Minibinder variants against an endonuclease/exonuclease/phosphatase family protein

The target is an endonuclease/exonuclease/phosphatase family protein from Planctomycetota.

Target sequence: MRFRLMTYNIHKAIGVDRKFAPERIVAVLEEHDADIVLLQEVDRGHPRSDHLDLASYLGRELKYHYRAVGMNVVMKTGRYGNATLSRFPIGRQRNIDLTIGGRKRRGAQHTRIHLTDAARRHYYLDVFNVHLSLLAGLRRTQVQRLLTCPDMAALDESDACVVAGDTNDWRGLLRRQLAPAGFSCATTRRPGSKWAIRSYPSFAPTGGLDRVFCRGPLQRLSAHAGRSRVARVASDHLPVIVDFEIEPHRAADHDP

Starting binder sequence: MLFIIELEVDPLELGVDDEDIRAYLIVFIYIDEDDDHDPIGFEVKFYNKKTGEIIYKNLFDEM

In silico complex, binder last:
């Protein structure tokens, strides 16, 4: 089965022109028509975003009927965090706290997505939507916490699994930390290259901050950044899109 | 060619819990004809909006 996954830090739908314009985020998502969308910096109820629930708005506008929301940052004026939009049912979801000490709150959102092909075969995809810290030492601790959490510990290397989002990994250091756990980077510029697809800043991409790591019966068919005129303005990050092929899971009990 | 990106970051990312401090990450990127390289430098600029003081710190080993 083939499916399309997107990761996109939407910057609260505030563009590089400092204007709140969620219709531009709709246009970007519409251009790529992804089956699964991993969003970071998703506001809910904040005055800077006209008190809008961005995840609900985007889900309704684009007919993503299945949504998971992790508002891991609570402010006096609203909340923000991660959201996963899916065209396929979400059977399980959990928000994982990645906050270290008194530093900025960070999180991962685990979803189990139930894919069904035209032949009515069932596939399970475990997705960890992340927004990691600025400093490499903090990211190393966060990824270690993610790799040892109950949600990940319940999986093995035969399970289709994605760790993706805004990694803040300017130097590409996470690849070596994730490789012993069986993950490879799907968002390289070419298959087998160490060089990441550049997604930040959106108007002049020089950093590969938005990454997709995969494990299990997943094959990358293609990966690219969305570089349309609207994508260069709508957020300070570009969307990163991966087309995958997923193989049927071998004889294991799964939580439907 | 050398590119310099400056972006405002939350001081709490850097362990600074002070409402008078603004923090800016400065990324130094060299792009040559191959366009296959890592950033060559990282700094943070701390600006104290109460006193006007500016302090730079090298962050290369922390990024």
């Amino acid at each position: 089965m083939r499916f399309r996954l997107m990761t996109y830090n939407i910057h609260k739908a505030i563009g590089v022109d400092r204007k709140f314009a969620p219709e531009r985020i709709v246009a970007v998502l519409e251009e790529h028509d992804a089956d699964i969308v991993l969003l970071q910096e998703v506001d809910r109820g904040h005055p800077r975003s006209d008190h809008l629930d961005l995840a609900s708005y985007l889900g309704r506008e684009l007919k993503y009927h299945y949504r998971a929301v992790g508002m891991n940052v609570v402010m006096k004026t609203g909340r923000y965090g991660n959201a996963t939009l899916s065209r396929f049912p979400i059977g399980r979801q959990r928000n994982i706290d990645l906050t270290i000490g008194g530093r900025k709150r960070r999180g991962a959102q685990h979803t189990r997505i139930h894919l069904t092909d035209a032949a009515r075969r069932h596939y399970y995809l475990d997705v960890f939507n992340v927004h990691l810290s600025l400093l490499a030492g903090l990211r190393r601790t966060q990824v270690q916490r993610l790799l040892t959490c109950p949600d990940m510990a319940a999986l093995d290397e035969s399970d289709a699994c994605v760790v993706a989002g805004d990694t803040n990994d300017w130097r590409g250091l996470l690849r070596r930390q994730l490789a012993p756990a069986g993950f490879s980077c799907a968002t390289t510029r070419r298959p087998g290259s160490k060089w990441a697809i550049r997604s930040y800043p959106s108007f002049a991409p020089t950093g590969g901050l938005d990454r997709v790591f995969c494990r299990g019966p997943l094959q990358r068919l293609s990966a690219h950044a969305g570089r349309s005129r609207v994508a260069r303005v709508a957020s300070d990050h570009l969307p990163v899109i991966v087309d995958f092929e997923i193989e049927p899971h071998r004889a294991a009990d799964h939580d439907p | 060619m050398l590119f310099i990106i400056e972006l405002e970051v939350d001081p709490l990312e850097l362990g600074v819990d002070d409402e008078d401090i603004r923090a800016y990450l400065i990324v130094f990127i060299y792009i040559d004809e191959d366009d296959d390289h890592d950033p060559i430098g990282f700094e943070v600029k701390f600006y104290n909006k109460k006193t006007g003081e500016i302090i730079y710190k090298n962050l290369f080993d922390e990024m």

Every structure and outcome here comes from computational prediction, and none has been measured in an experiment.

1. What happens when M63G removes the side chain of the binder's last residue? Predicted binding is far weaker, and the starting design remains the parent sequence. Binder Met63 rests against target Leu134, and its backbone hydrogen-bonds to target Arg139. The mutant cannot be placed reliably on the target, but glycine plausibly costs both nonpolar contact and order at the chain's end.

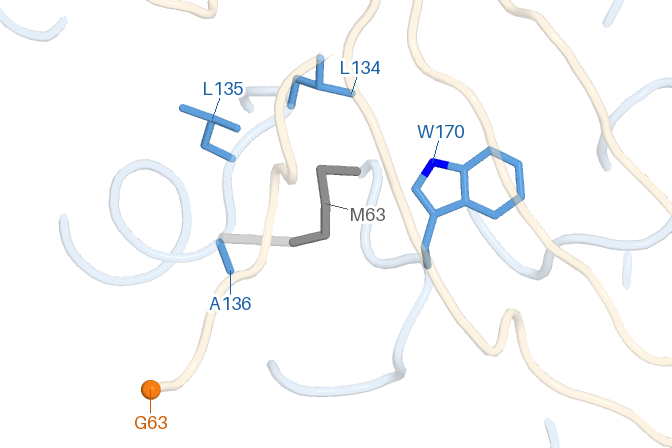
M63G overlaid on the parent's pose near target Leu134 and Leu135, with the old residue gray, the new one orange and the target's residues blue. In every panel, a dashed line is a polar contact in that particular model; the text goes by what most predictions agree on, which may be fewer bonds.

2. How does the binder respond to D10Q with D38R? It becomes a much poorer predicted binder, with no dependable pose. In the parent, loop residue Asp10 lies against target Lys104, while Asp38 on the third strand grazes target Arg171 and Trp195. Making the binder more positive near these basic residues may be unfavorable, though neither mutation can be blamed alone.

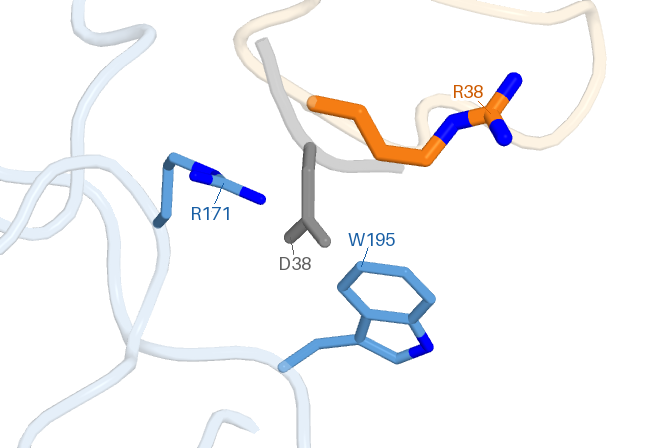
D38R overlaid on the parent's pose, beside target Arg171 and Trp195.

3. What does E13W do in the binder's loop? It is expected to reduce affinity sharply. Glu13 forms a salt bridge with target Arg106, sits against target Lys104 and Leu134, and hydrogen-bonds to the Leu134 backbone, while its own backbone bonds to target Arg103. The mutant's placement is uncertain, but a bulky, neutral tryptophan cannot supply the charge pairing.

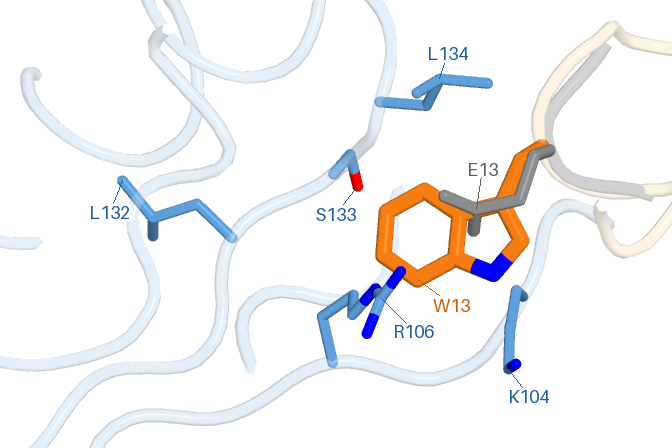
E13W overlaid on the parent's pose, among target Lys104, Arg106 and Leu134.

4. And L14F, one position along? This mutant is a far better predicted binder and becomes the parent sequence. Where leucine touches target Leu135, phenylalanine reaches both Leu134 and Leu135, and binder Leu12 gains a backbone-to-backbone hydrogen bond with target Lys104. The broader ring probably covers the nonpolar patch more fully and helps seat the loop.

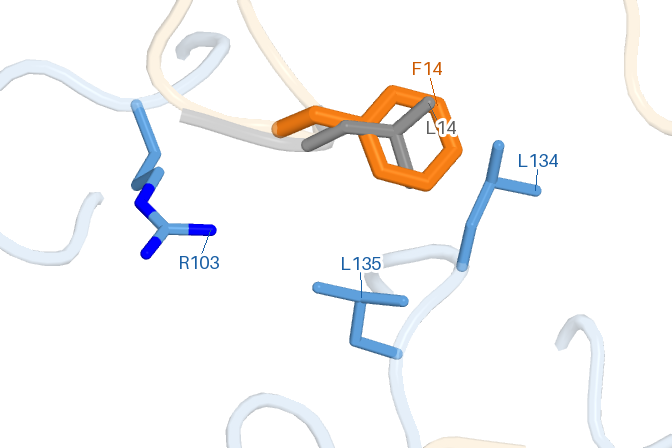
L14F beside target Arg103, Leu134 and Leu135.

5. Does it matter if D10N exchanges an acid for an amide of similar size? Yes, predicted binding is much weaker. Binder Asp10 lies against target Lys104, whereas asparagine hardly reaches it. Binder Glu13 picks up a salt bridge to that lysine but loses its hydrogen bond to the backbone of target Leu134, and binder Phe14 also leaves Leu134. The charge at position 10 may therefore help hold the whole loop in register.

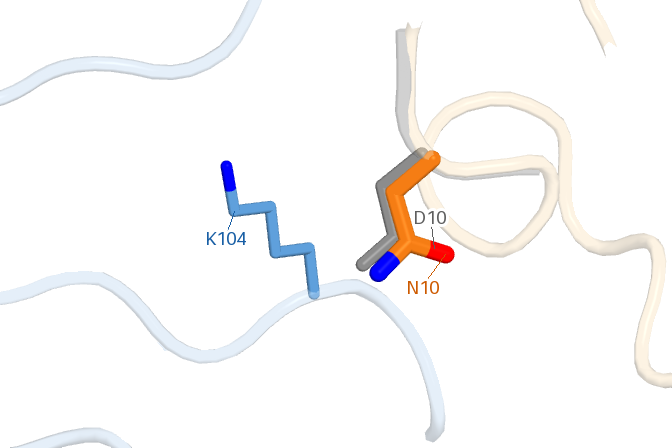
D10N next to target Lys104.

6. What comes of pairing E13P with F42Y? Expected affinity falls steeply, and no trustworthy pose emerges. Proline removes the acid that pairs with target Arg106 and restricts the loop's backbone. Tyrosine adds a hydroxyl to a ring that, in the parent, lies against target Trp170 and Arg171. Either change could contribute, and this mutant does not separate them.

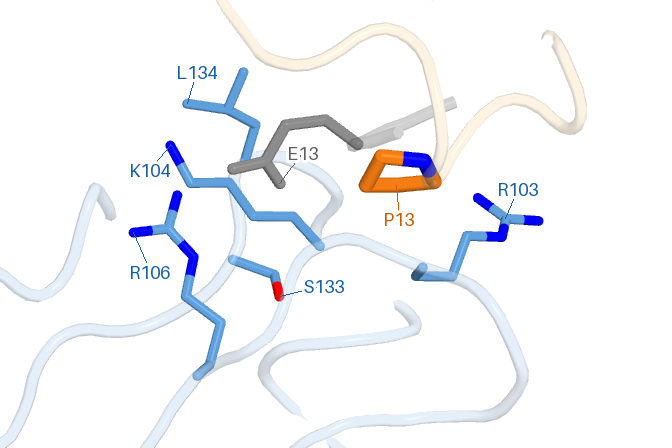
E13P overlaid on the parent's pose, near target Arg103, Lys104, Arg106 and Leu134.

7. What if L7D adds one acid while D36N removes another? The pair is expected to enhance affinity, and both mutations join the parent sequence. On the binder's first strand, Asp7 replaces leucine's packing against target Tyr200 with a hydrogen bond, although it sits near the like charge of target Asp236. Binder Asn36 gives up the salt bridge to target Arg189 but keeps its packing and hydrogen bond with target Trp195. Binder Ile5 and His37 gain contacts with target Thr206, while binder Asp35 loses a backbone hydrogen bond to Arg189 and binder Pro39 leaves target Trp170. The gains apparently outweigh the losses, but the credit belongs to the pair.

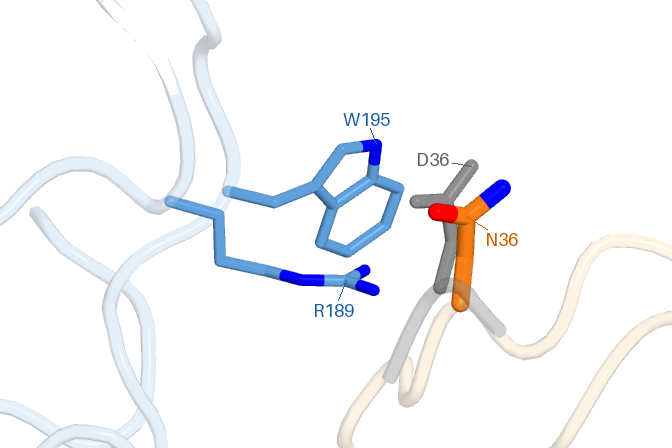
D36N beside target Arg189 and Trp195.

8. Where do D7S and E13Q lead? They give a far poorer predicted binder whose position on the target is unresolved. Serine shortens the side chain that hydrogen-bonds to target Tyr200. Glutamine keeps glutamate's shape but cannot form its salt bridge with target Arg106. A need for charge at position 13 would fit the earlier mutants, though D7S may share the responsibility.

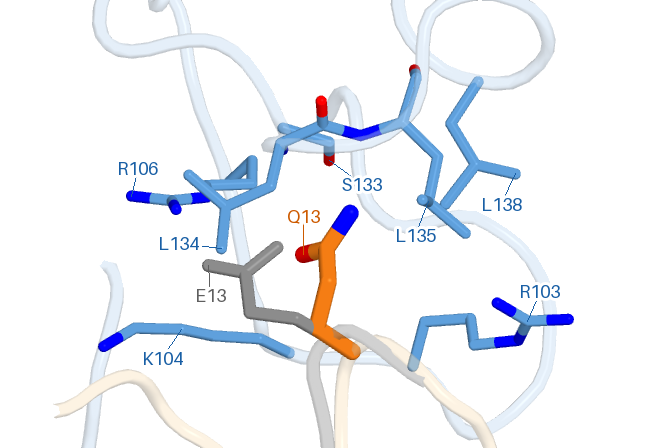
E13Q overlaid on the parent's pose, near target Arg103, Lys104, Arg106 and Leu134.

9. How does a mutant carrying F3Y and M63L compare? Predicted binding is about the same, so the parent sequence stays. Binder Tyr3 touches target Thr206 as phenylalanine does. Binder Leu63 nestles against target Leu134 and Trp170, and its backbone bonds to target Arg171 in place of Arg139. The tail seems able to settle in another arrangement with a different nonpolar side chain.

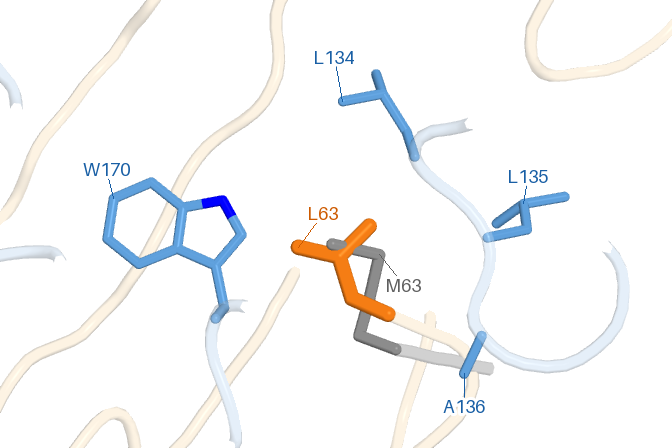
M63L among target Leu134, Leu135, Ala136 and Trp170.

10. What is the effect of E13V together with I29Q? Predicted binding is far weaker, and the complex is too uncertain to read contacts from. Valine offers no charge to target Arg106, and glutamine puts a polar group where binder Ile29 meets target Thr206. Loss of the acid is again a likely cause, but it is not isolated here.

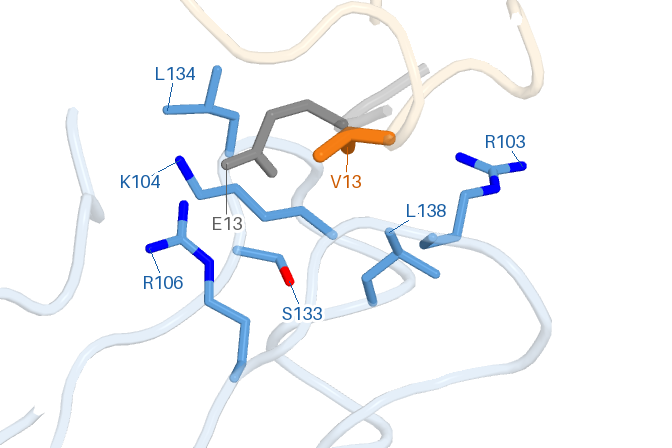
E13V overlaid on the parent's pose, near target Arg103, Lys104, Arg106 and Leu134.

11. What happens when N36Y puts an aromatic ring on the binder's third strand? The mutant is a poorer predicted binder. Tyrosine still leans on target Trp195 but lacks asparagine's hydrogen bond to it. Binder Asp38 also comes away from Trp195, and binder Ile5 and His37 lose interactions with target Thr206. New contacts between binder Phe60 and target Arg171 evidently do not compensate, suggesting that a small hydrogen-bonding residue suits position 36.

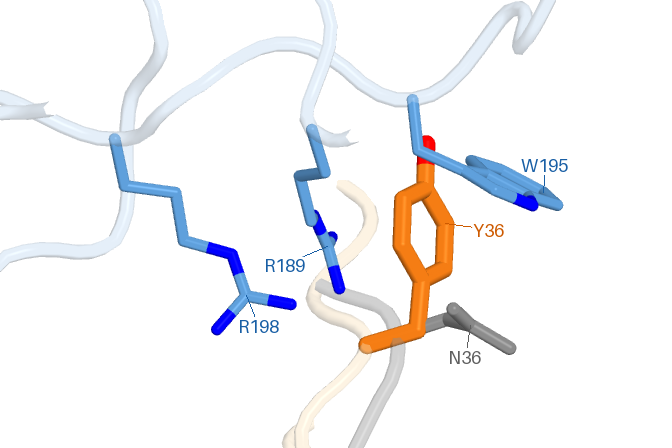
N36Y beside target Arg189, Trp195 and Arg198.

12. What about two isoleucines, through D38I and F60I? Predicted binding is stronger, and both are carried into the parent sequence. Binder Ile38 contacts target Trp195 as aspartate does, and position 60 still only brushes target Arg171. Elsewhere, binder Ile29 shifts from target Thr206 to Trp170, and binder Met63 gains contact with target Leu135. A nonpolar neighbor may suit Trp195, but the contacts do not reveal which mutation matters.

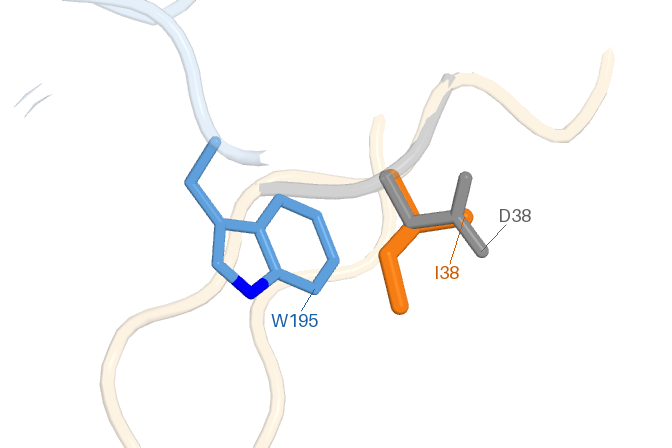
D38I against target Trp195.

13. How does the first strand take I5K? The mutation is expected to reduce affinity. Binder Ile5 fits against target Pro201 and Thr206, and lysine keeps only the proline contact. Binder Ile29 moves from target Trp170 back to Thr206. Binder Asp7 now rests on target Tyr200, clear of target Asp236, yet this does not offset the loss. A branched, nonpolar side chain probably fills the site better than a flexible, charged one.

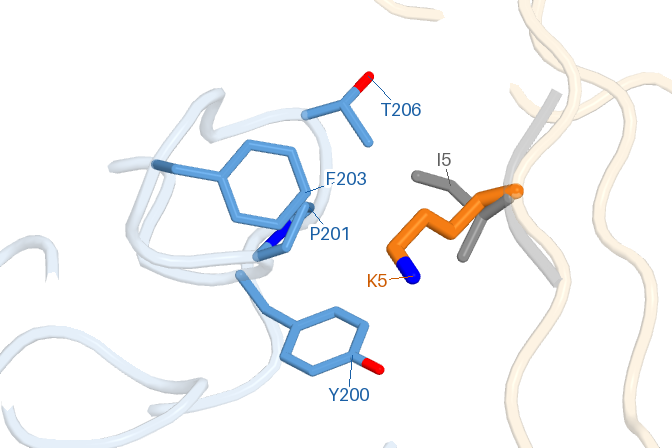
I5K near target Tyr200, Pro201 and Thr206.

14. Does F3L, on the same strand, make a difference? Expected affinity is essentially unchanged, and the parent keeps Phe3. Leucine maintains the contact with target Thr206, while binder Ile29 again trades target Trp170 for Thr206. Position 3 appears not to need a ring, and the Ile29 shift alone is unlikely to explain the previous result.

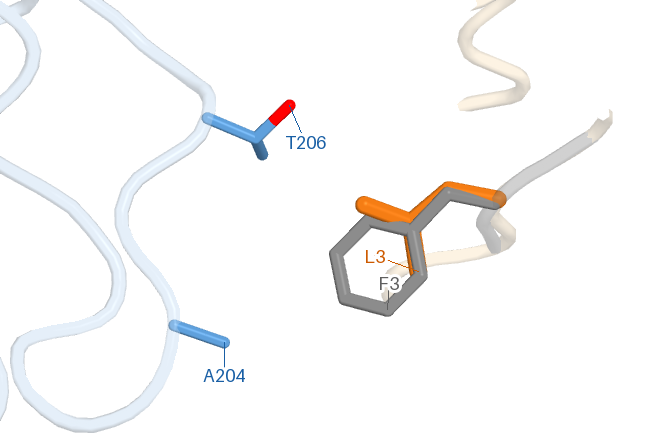
F3L beside target Ala204 and Thr206.

15. What follows when E13D shortens the side chain and keeps its charge? Predicted binding is about level with that of the parent sequence, which is retained. Aspartate loses the hydrogen bond to the backbone of target Leu134 but preserves the salt bridge with target Arg106 and the other contacts. Set beside the tryptophan, proline, glutamine and valine mutants, this suggests that charge matters more here than exact length.

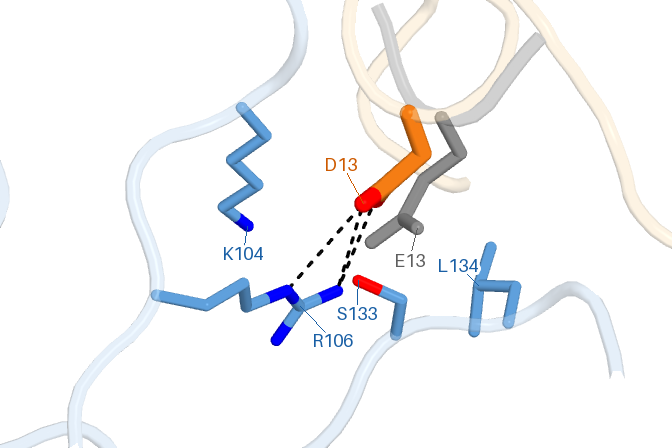
E13D among target Lys104, Arg106 and Leu134.

16. How does an acid at the binder's end, M63E, fare? It makes a poorer predicted binder. Methionine lies across target Leu134 and Leu135, with its backbone bonded to target Arg139, whereas glutamate only skims target Arg171 and Leu173. Binder Phe14 also loses Leu134. Although binder Leu59 reaches Leu135 and binder Pro39 meets target Trp170 and Arg171, the leucine patch seems to favor a nonpolar residue at position 63.

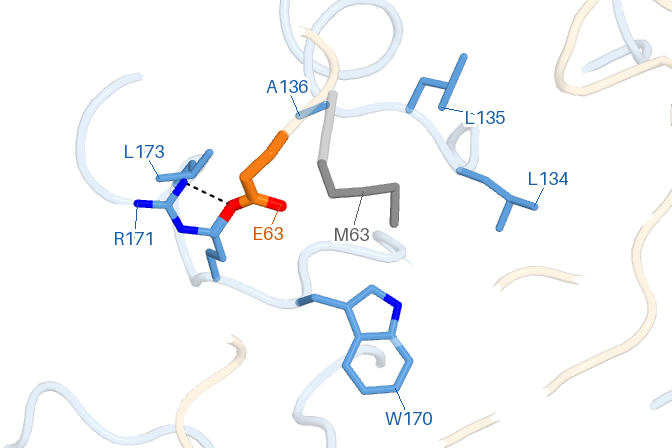
M63E with target Leu134, Leu135, Arg171 and Leu173.

17. What do V27M and F42D do together? They are expected to reduce affinity greatly. Binder Met27 keeps valine's contact with target Trp170, but Asp42 finds no stable partner where phenylalanine covers target Trp170 and Arg171. Binder Phe14 and Met63 both lose target Leu134, and binder Glu62 loses its backbone hydrogen bond to target Ala136. The contacts point toward the missing ring, though neither mutation is tested alone.

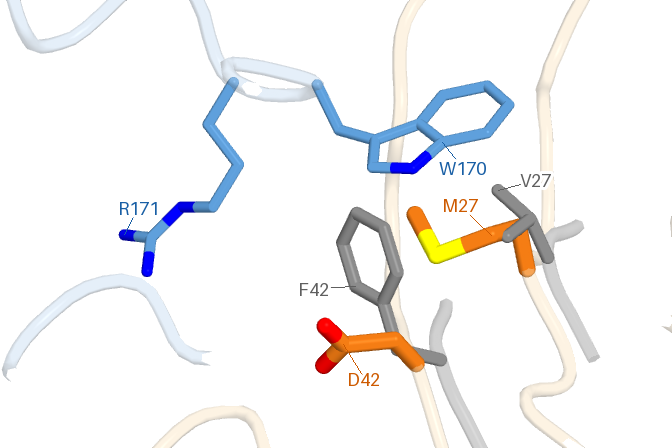
F42D and V27M beside target Trp170 and Arg171.

The best design overall is mutant 12, which carries L7D, L14F, D36N, D38I and F60I. It is a far better predicted binder than the starting design, and its interface is modelled with confidence.

Its sequence: MLFIIEDEVDPLEFGVDDEDIRAYLIVFIYIDEDDNHIPIGFEVKFYNKKTGEIIYKNLIDEM

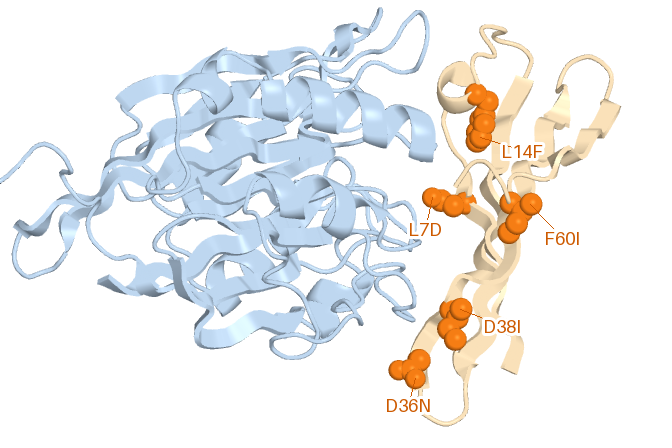
The whole final complex, with the target pale blue, the binder pale orange and the side chains that differ from the start as orange spheres.

What, then, does this target want from a binder? The predictions favor an acidic loop facing target Lys104 and Arg106, with aspartate at binder position 10 and glutamate or aspartate at 13. Next to it, they favor nonpolar cover for target Leu134 and Leu135, supplied by binder Phe14 and Met63, with leucine apparently tolerated at 63. Binder Val27, Ile29 and Phe42 gather around target Trp170, and binder Ile5 fits against target Pro201 and Thr206.

Near target Trp195, the predictions prefer asparagine to tyrosine at binder position 36 and accept isoleucine at 38. Binder Asp7 hydrogen-bonds to target Tyr200, and Asp35, which is never varied, pairs with target Arg198. The benefits of L7D with D36N, and of D38I with F60I, are known only as pairs, while binder position 3 appears permissive among large side chains. The changes to avoid, on this computed evidence, are neutralizing binder position 10 or 13, putting lysine at 5, ending the chain with glycine or glutamate, and probably replacing the ring at 42 with an acid.